Biochemist: The target is an aminoglycoside phosphotransferase domain-containing protein from Armillaria: MDYIPGITLAEAWPTMGLWQKIRTAITLRSYVHQLRSIAHPRSQIPGPVLEGKEPGVCYVSRIFGPVRPTKGPFATSQELIRLFNNGMDQAALARLCVHKGPLPDDGTLIYSHVDFAMRNLIVGEDGQLWLIDFATTGFYPRWFEYVNMVMDARLERGVEYDLIWWAILPFVADPYFSICDWIRTVAPDCL

The starting design is a minibinder of 94 residues: MKRKLTAEELEELFDDDDEDLLWLLAMLMALKKMVKEIKKNGDGKIDPDDLEDIQEKSFKYMQAKDTPDGKENYDVYLELAVEMLNELMDFFDN

Here is the predicted structure of the unmutated complex.
Amino acid sequence: MDYIPGITLAEAWPTMGLWQKIRTAITLRSYVHQLRSIAHPRSQIPGPVLEGKEPGVCYVSRIFGPVRPTKGPFATSQELIRLFNNGMDQAALARLCVHKGPLPDDGTLIYSHVDFAMRNLIVGEDGQLWLIDFATTGFYPRWFEYVNMVMDARLERGVEYDLIWWAILPFVADPYFSICDWIRTVAPDCL
Amino acid sequence: MKRKLTAEELEELFDDDDEDLLWLLAMLMALKKMVKEIKKNGDGKIDPDDLEDIQEKSFKYMQAKDTPDGKENYDVYLELAVEMLNELMDFFDN
Repeated sequence: MDYIPGITLAEAWPTMGLWQKIRTAITLRSYVHQLRSIAHPRSQIPGPVLEGKEPGVCYVSRIFGPVRPTKGPFATSQELIRLFNNGMDQAALARLCVHKGPLPDDGTLIYSHVDFAMRNLIVGEDGQLWLIDFATTGFYPRWFEYVNMVMDARLERGVEYDLIWWAILPFVADPYFSICDWIRTVAPDCL
Repeated sequence: MKRKLTAEELEELFDDDDEDLLWLLAMLMALKKMVKEIKKNGDGKIDPDDLEDIQEKSFKYMQAKDTPDGKENYDVYLELAVEMLNELMDFFDN
């Protein structure tokens, strides 16, 4: 990974005016769409792209939880979705929630960063915006990026109360409001 | 600060993203409305649960809002975007 001089978007954002934030939001949406254009090709296997055809473990701490942030490997998207449905079943059985029904799933996997946050965006000296840290990037259901960004915003110091950042998330990553609520209902211990 | 953006400055953003810009501006107009509602009716504190709710309401407001379509009216479209953006900057840039 090349070193990119500059400050993180997290450091820059509090001093940026709305116009700069809007330009940034448009750029971020473009980055998400570019990643999604990779979703057509070669792998229908959740997780990172590995040499060969074997499934890799999936690391998404904002969705799987901080204690056991690694799940899988999964051979298919259906196996990944089953993890969540089993978690909802267990949470409801343990009376931690009212069961919300099966998680919607269309079987589609798209290339997703899943650590897409202001700390991983560098504002270069010329104002260019660079997305970094692709260590957790892989193929995931359509809703992973949005839900990950929301969960991250809830937990990131200096971000959790930022009106504009929260408002642009559905624009940047396309919204999945019901699925986000569904995922928040499943306690991480049940995953 | 009373800086207004010009059509030329906004045109840099419009390469192929003009519908995206209007979508975002409409969402931010909905956000402005909801922030004003919360300040009138609550304790003035907005927490992450409020923000998640505001996301959904802002998105639904944008989908219901009647906006120009068609690129044949580019000058009208650009003028609308400039007006919305300057209004939002006046509100959000404290």

Where do they meet?

Structural biologist: On a mostly helical surface of the target. It offers hydrophobic side chains, including L18, W19, L163, W166, P170, F171 and F177, along with the positively charged R29, R154 and R184. The binder engages it mainly through helices 2, 3 and 4. All the structures and binding effects here are computed, and it would take experiments to confirm them.

Biochemist: Take L25I, in the binder's helix 2, where the leucine only grazes target I22. What happens?

Structural biologist: The mutant scores level with the starting design, which remains our reference, the best design so far. The isoleucine makes no consistent target contact, and binder I46 loses its contact with target L163. Position 25 probably contributes too little for the change in branching to matter.

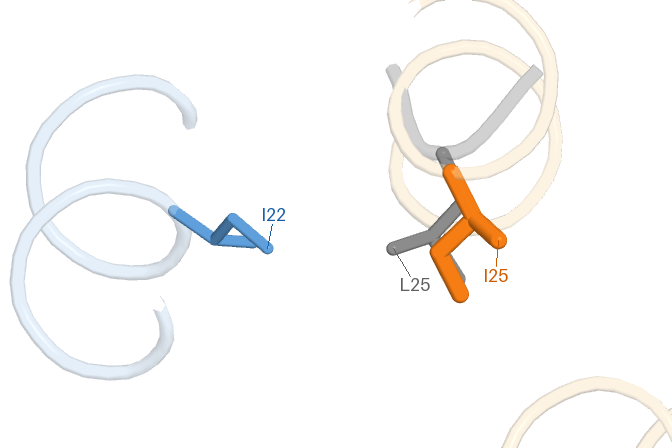
Binder mutation L25I beside target I22, with the old side chain gray, the new one orange and target residues blue. In every panel, a dashed line is a polar contact in that particular model; the text follows the consensus of the predictions, so the two can differ.

Biochemist: Binder E52, in helix 3, forms salt bridges with target R154 and R184 and rests against W166. What about E52Q?

Structural biologist: It is expected to make little difference, so E52 stays. Glutamine gives up the salt bridges but hydrogen-bonds to target R154 and touches V150 and W166. Those contacts may compensate for the missing charge.

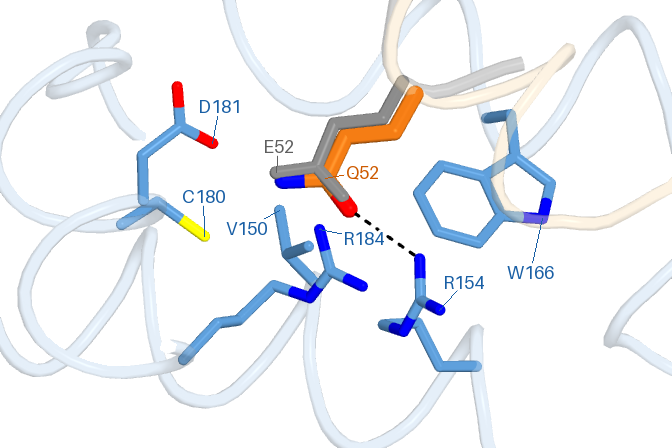
Binder mutation E52Q among target V150, R154, W166 and R184.

Biochemist: And I46L+L51M? Binder I46, in a loop, touches target L163, while L51 in helix 3 meets target Y161, L163 and W166.

Structural biologist: This mutant scores above the reference and replaces it. M51 keeps the same partners, whereas L46 only brushes target Y161. Elsewhere, binder W23 reaches target P170, binder L31 reaches target L163, and binder P48 trades packing against target E160 and Y161 for a backbone hydrogen bond to R154. Flexible methionine may let the helices settle better, but neither mutation can be credited alone.

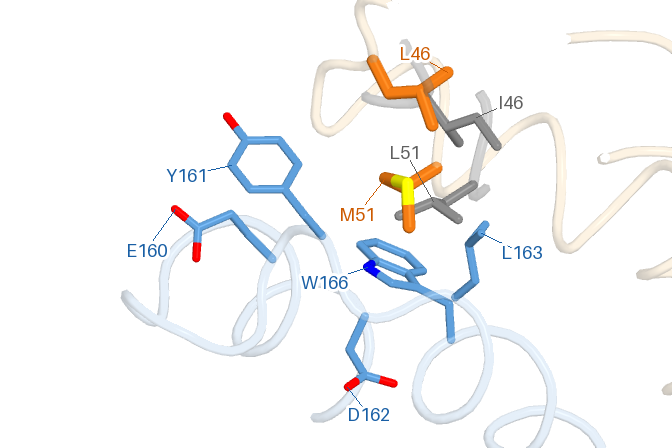
Binder mutations I46L+L51M near target Y161, L163 and W166.

Biochemist: What does E56M do? That glutamate in binder helix 3 lies against target F177.

Structural biologist: By the model, it makes the design less likely to bind, and it is dropped. Methionine still touches target F177, but binder D17 and W23 lose their contacts with target I26 and P170, respectively. Glutamate may supply useful charge or hydration while its carbon atoms already provide enough packing.

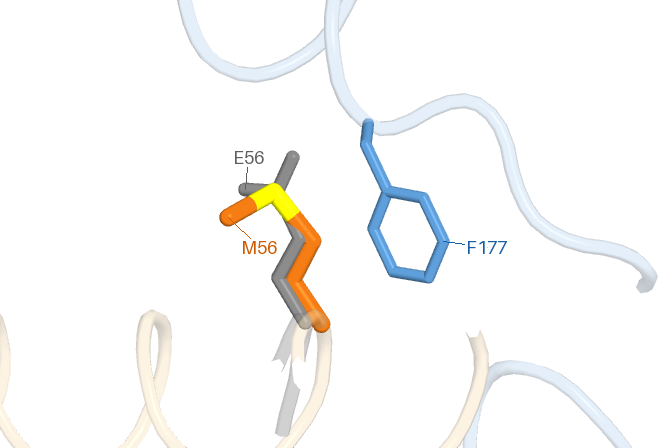
Binder mutation E56M beside target F177.

Biochemist: In binder helix 4, D93 touches target G17 and L18 and hydrogen-bonds to the L18 backbone. How does D93H fare?

Structural biologist: It scores far below the reference, so D93 stays. Histidine holds no lasting contact with the target. Target L18 begins a helix, where exposed backbone NH groups suit a short, negatively charged acceptor. Aspartate probably caps that helix in a way the bulkier ring cannot.

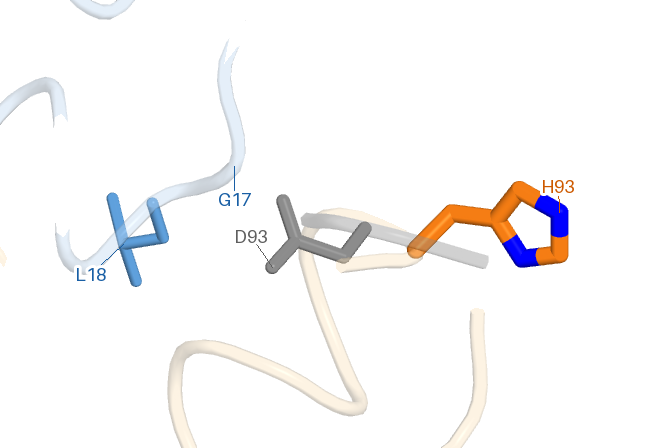
Binder mutation D93H beside target G17 and L18.

Biochemist: Consider D49W+L85H. Binder D49, in helix 3, forms a salt bridge with target R154, and binder L85, in helix 4, leans on target W19.

Structural biologist: The pair is expected to hurt badly, and neither is kept. Tryptophan lies against target R154 without the salt bridge, and histidine finds no steady partner. Binder P48 also loses its hydrogen bond to target R154, and binder L10 leaves target W19. The lost polar bonds, the lost hydrophobic packing or both could be responsible.

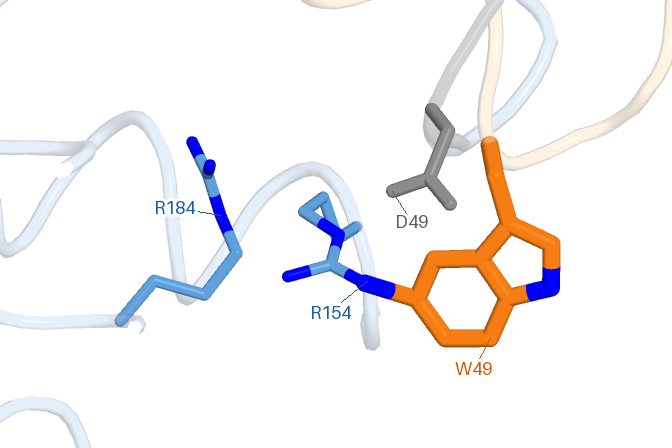
Binder mutation D49W near target R154 and R184.

Biochemist: Binder Q55, in helix 3, hydrogen-bonds to target Y146 and the W166 backbone, and touches W166, P170 and F177. What comes of Q55I?

Structural biologist: The mutant is about as likely to bind, by the model, and the reference stands. Isoleucine loses the hydrogen bonds and sits against target W166, A167 and P170. Burying a polar group costs it its bonds to water, so nonpolar packing may be an even trade.

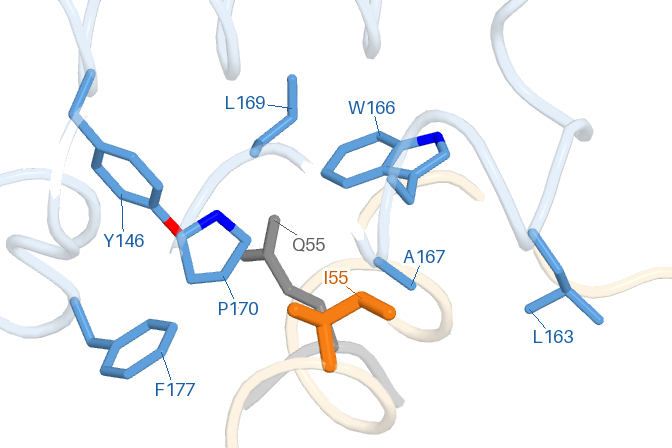
Binder mutation Q55I among target Y146, W166, A167 and P170.

Biochemist: And Q55M, replacing that same hydrogen-bonding glutamine?

Structural biologist: It scores on a par with the reference, and Q55 is retained. Methionine preserves the packing with target W166, P170 and F177 without the hydrogen bonds, again suggesting that they bring little net benefit.

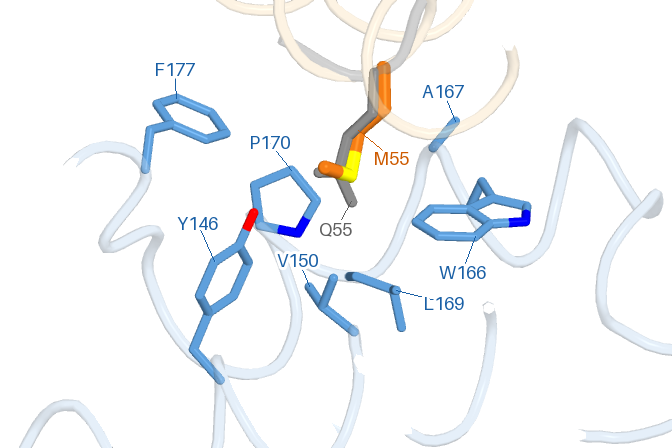
Binder mutation Q55M among target Y146, W166, P170 and F177.

Biochemist: Binder D20, in helix 2, makes a salt bridge with target R29 and touches F171. What is the effect of D20E?

Structural biologist: That mutation is expected to hurt, so it is left out. Glutamate keeps both interactions, so the local contacts don't explain the result. Binder D17 and W23 do lose their contacts with target I26 and P170, which suggests that the extra carbon may nudge this stretch of the binder.

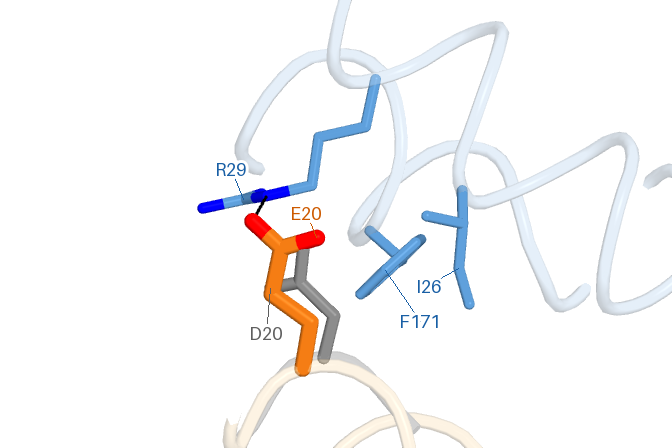
Binder mutation D20E near target I26, R29 and F171.

Biochemist: Further along binder helix 2, W23 lies against target P170 and F171. What about W23M?

Structural biologist: The model makes this mutant more likely to bind, and it becomes the reference, with I46L+L51M still in place. Methionine touches only target F171. However, binder M27 gains target I168 and F171, and binder M34 gains target L163, though binder D17, D20 and L28 lose some packing. Removing the large, rigid ring plausibly lets other parts of helix 2 fit more closely.

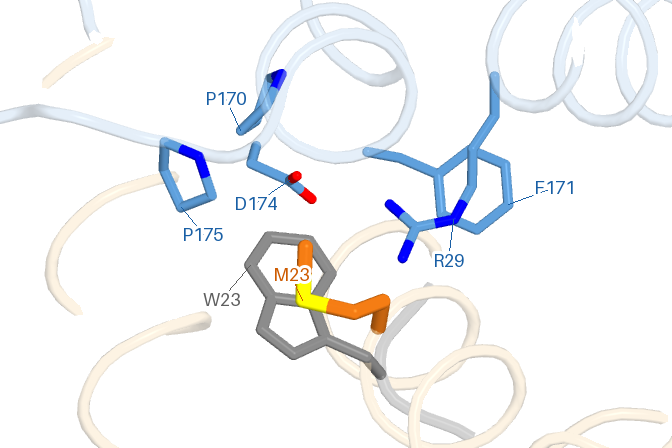
Binder mutation W23M near target P170 and F171, with the old binder laid onto the new pose.

Biochemist: How about L5V+F59Y? Binder L5, in the opening loop, touches target W19, and binder F59, in helix 3, meets target P170, P175 and F177.

Structural biologist: Together they are expected neither to help nor to hurt, and they are not carried forward. Both residues keep their partners, and tyrosine adds a hydrogen bond to the backbone of target F171. That bond may only repay the cost of taking the hydroxyl out of water.

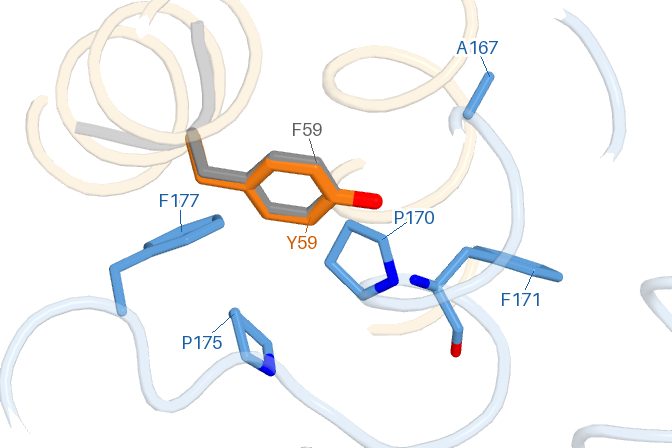
Binder mutation F59Y among target P170, F171, P175 and F177.

Biochemist: In this reference, binder Q55 hydrogen-bonds to the backbone of target W166 and touches P170 and F177. What does Q55N change?

Structural biologist: The mutant scores about the same, so glutamine stays. The shorter amide keeps that bond and both packing partners. With isoleucine and methionine also tolerated, this position seems to accept a range of medium-sized side chains.

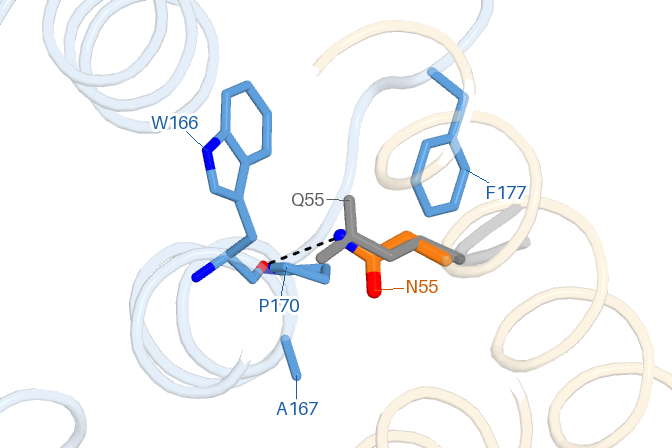
Binder mutation Q55N near target W166, P170 and F177.

Biochemist: Back at binder E56, which still rests on target F177, what happens with E56V?

Structural biologist: It scores below the reference and is set aside. Valine still reaches target F177, but binder M34 and I38 come away from target L163, and binder K45 from target Y161. Both long methionine and short, branched valine are predicted to hurt, so losing the carboxylate is a likelier common cause than size.

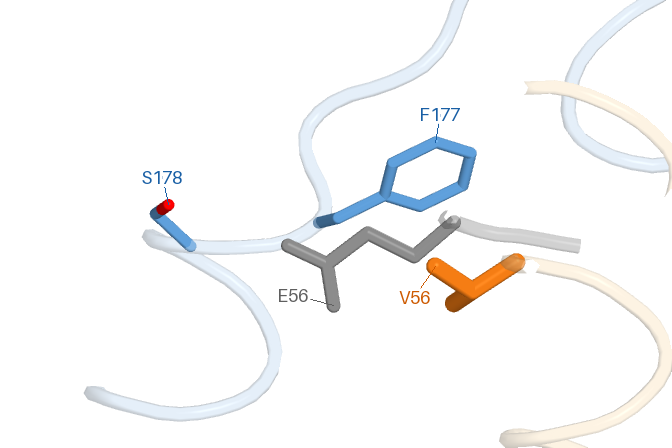
Binder mutation E56V beside target F177 and S178.

Biochemist: What of L5V+L24A? Binder L5 touches target W19, and L24, in binder helix 2, touches target F171.

Structural biologist: The modelled likelihood of binding is much the same, and the reference is unchanged. Both smaller residues keep their partners, and binder Q55 adds packing against target W166. Helix 2 may pass close enough to target F171 for a methyl group to suffice.

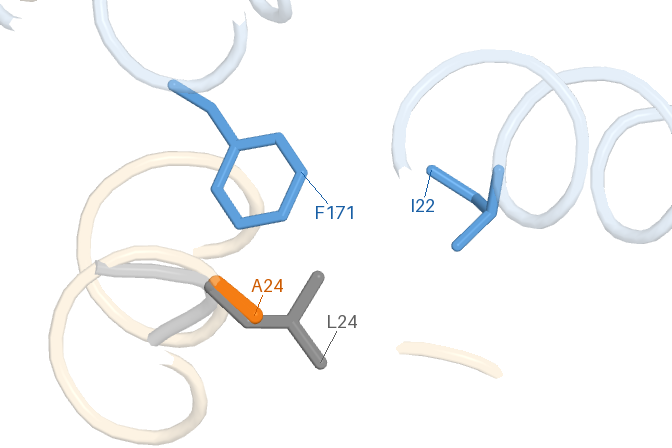
Binder mutation L24A near target I22 and F171.

Biochemist: And F59Y alone, where the binder's phenylalanine sits against target P170, P175 and F177?

Structural biologist: No real change is expected, and F59 stays. Tyrosine retains that packing and again bonds to the backbone of target F171, while binder L24 loses touch with that residue. The ring probably does the useful work, with or without a hydroxyl.

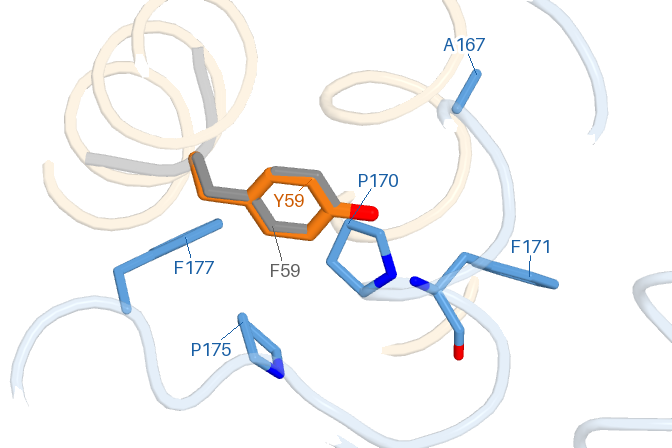
Binder mutation F59Y beside target P170, F171, P175 and F177.

Biochemist: What about L5V by itself, at the binder loop's contact with target W19?

Structural biologist: It scores level with the reference and is not adopted. Valine still touches target W19, perhaps because a loop can adjust to a shorter side chain.

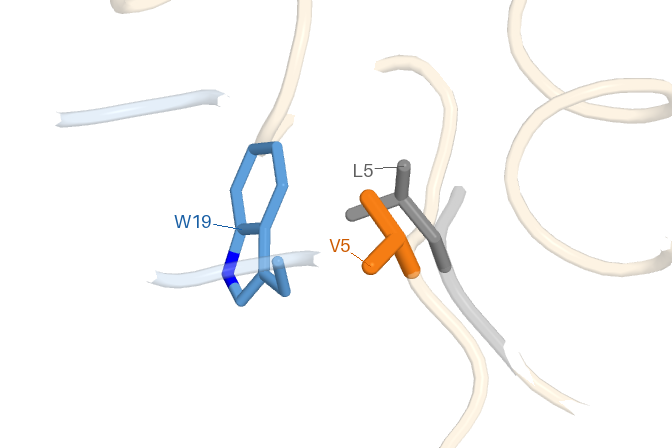
Binder mutation L5V beside target W19.

Biochemist: Which design comes out best overall?

Structural biologist: The one carrying W23M+I46L+L51M. It scores far above the starting design, and its interface is predicted with confidence. Its sequence is: MKRKLTAEELEELFDDDDEDLLMLLAMLMALKKMVKEIKKNGDGKLDPDDMEDIQEKSFKYMQAKDTPDGKENYDVYLELAVEMLNELMDFFDN

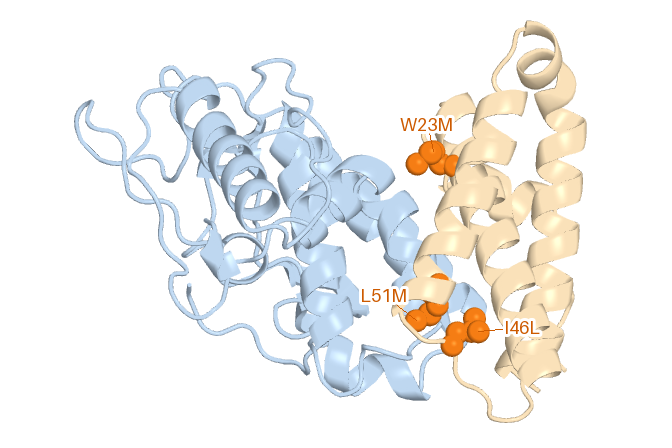
The whole final complex, with the target pale blue, the binder pale orange and the side chains changed by W23M+I46L+L51M as orange spheres.

Biochemist: So what does this target want from a binder?

Structural biologist: The predictions favor an adaptable hydrophobic face with well-placed acids. Binder M23, M27, L31, M34 and M51 cover the target surface from L163 to F171, with methionine preferred to tryptophan at 23, and L46 and M51 supported only as a pair. An aromatic ring at binder 59 covers target P170, P175 and F177, while binder L85 and M89 meet target L18 and W19.

Among the binder's acids, the predictions favor D93 for the backbone of target L18, aspartate over glutamate at 20 for target R29, and glutamate over methionine or valine at 56. They argue most strongly against D93H and the combination D49W+L85H, so an acid at 49 and a hydrophobic residue at 85 are the safer choices. Binder positions 5, 24, 25, 52 and 55 tolerate the mutations tried, and an extra hydrogen bond from 59 brings no predicted gain.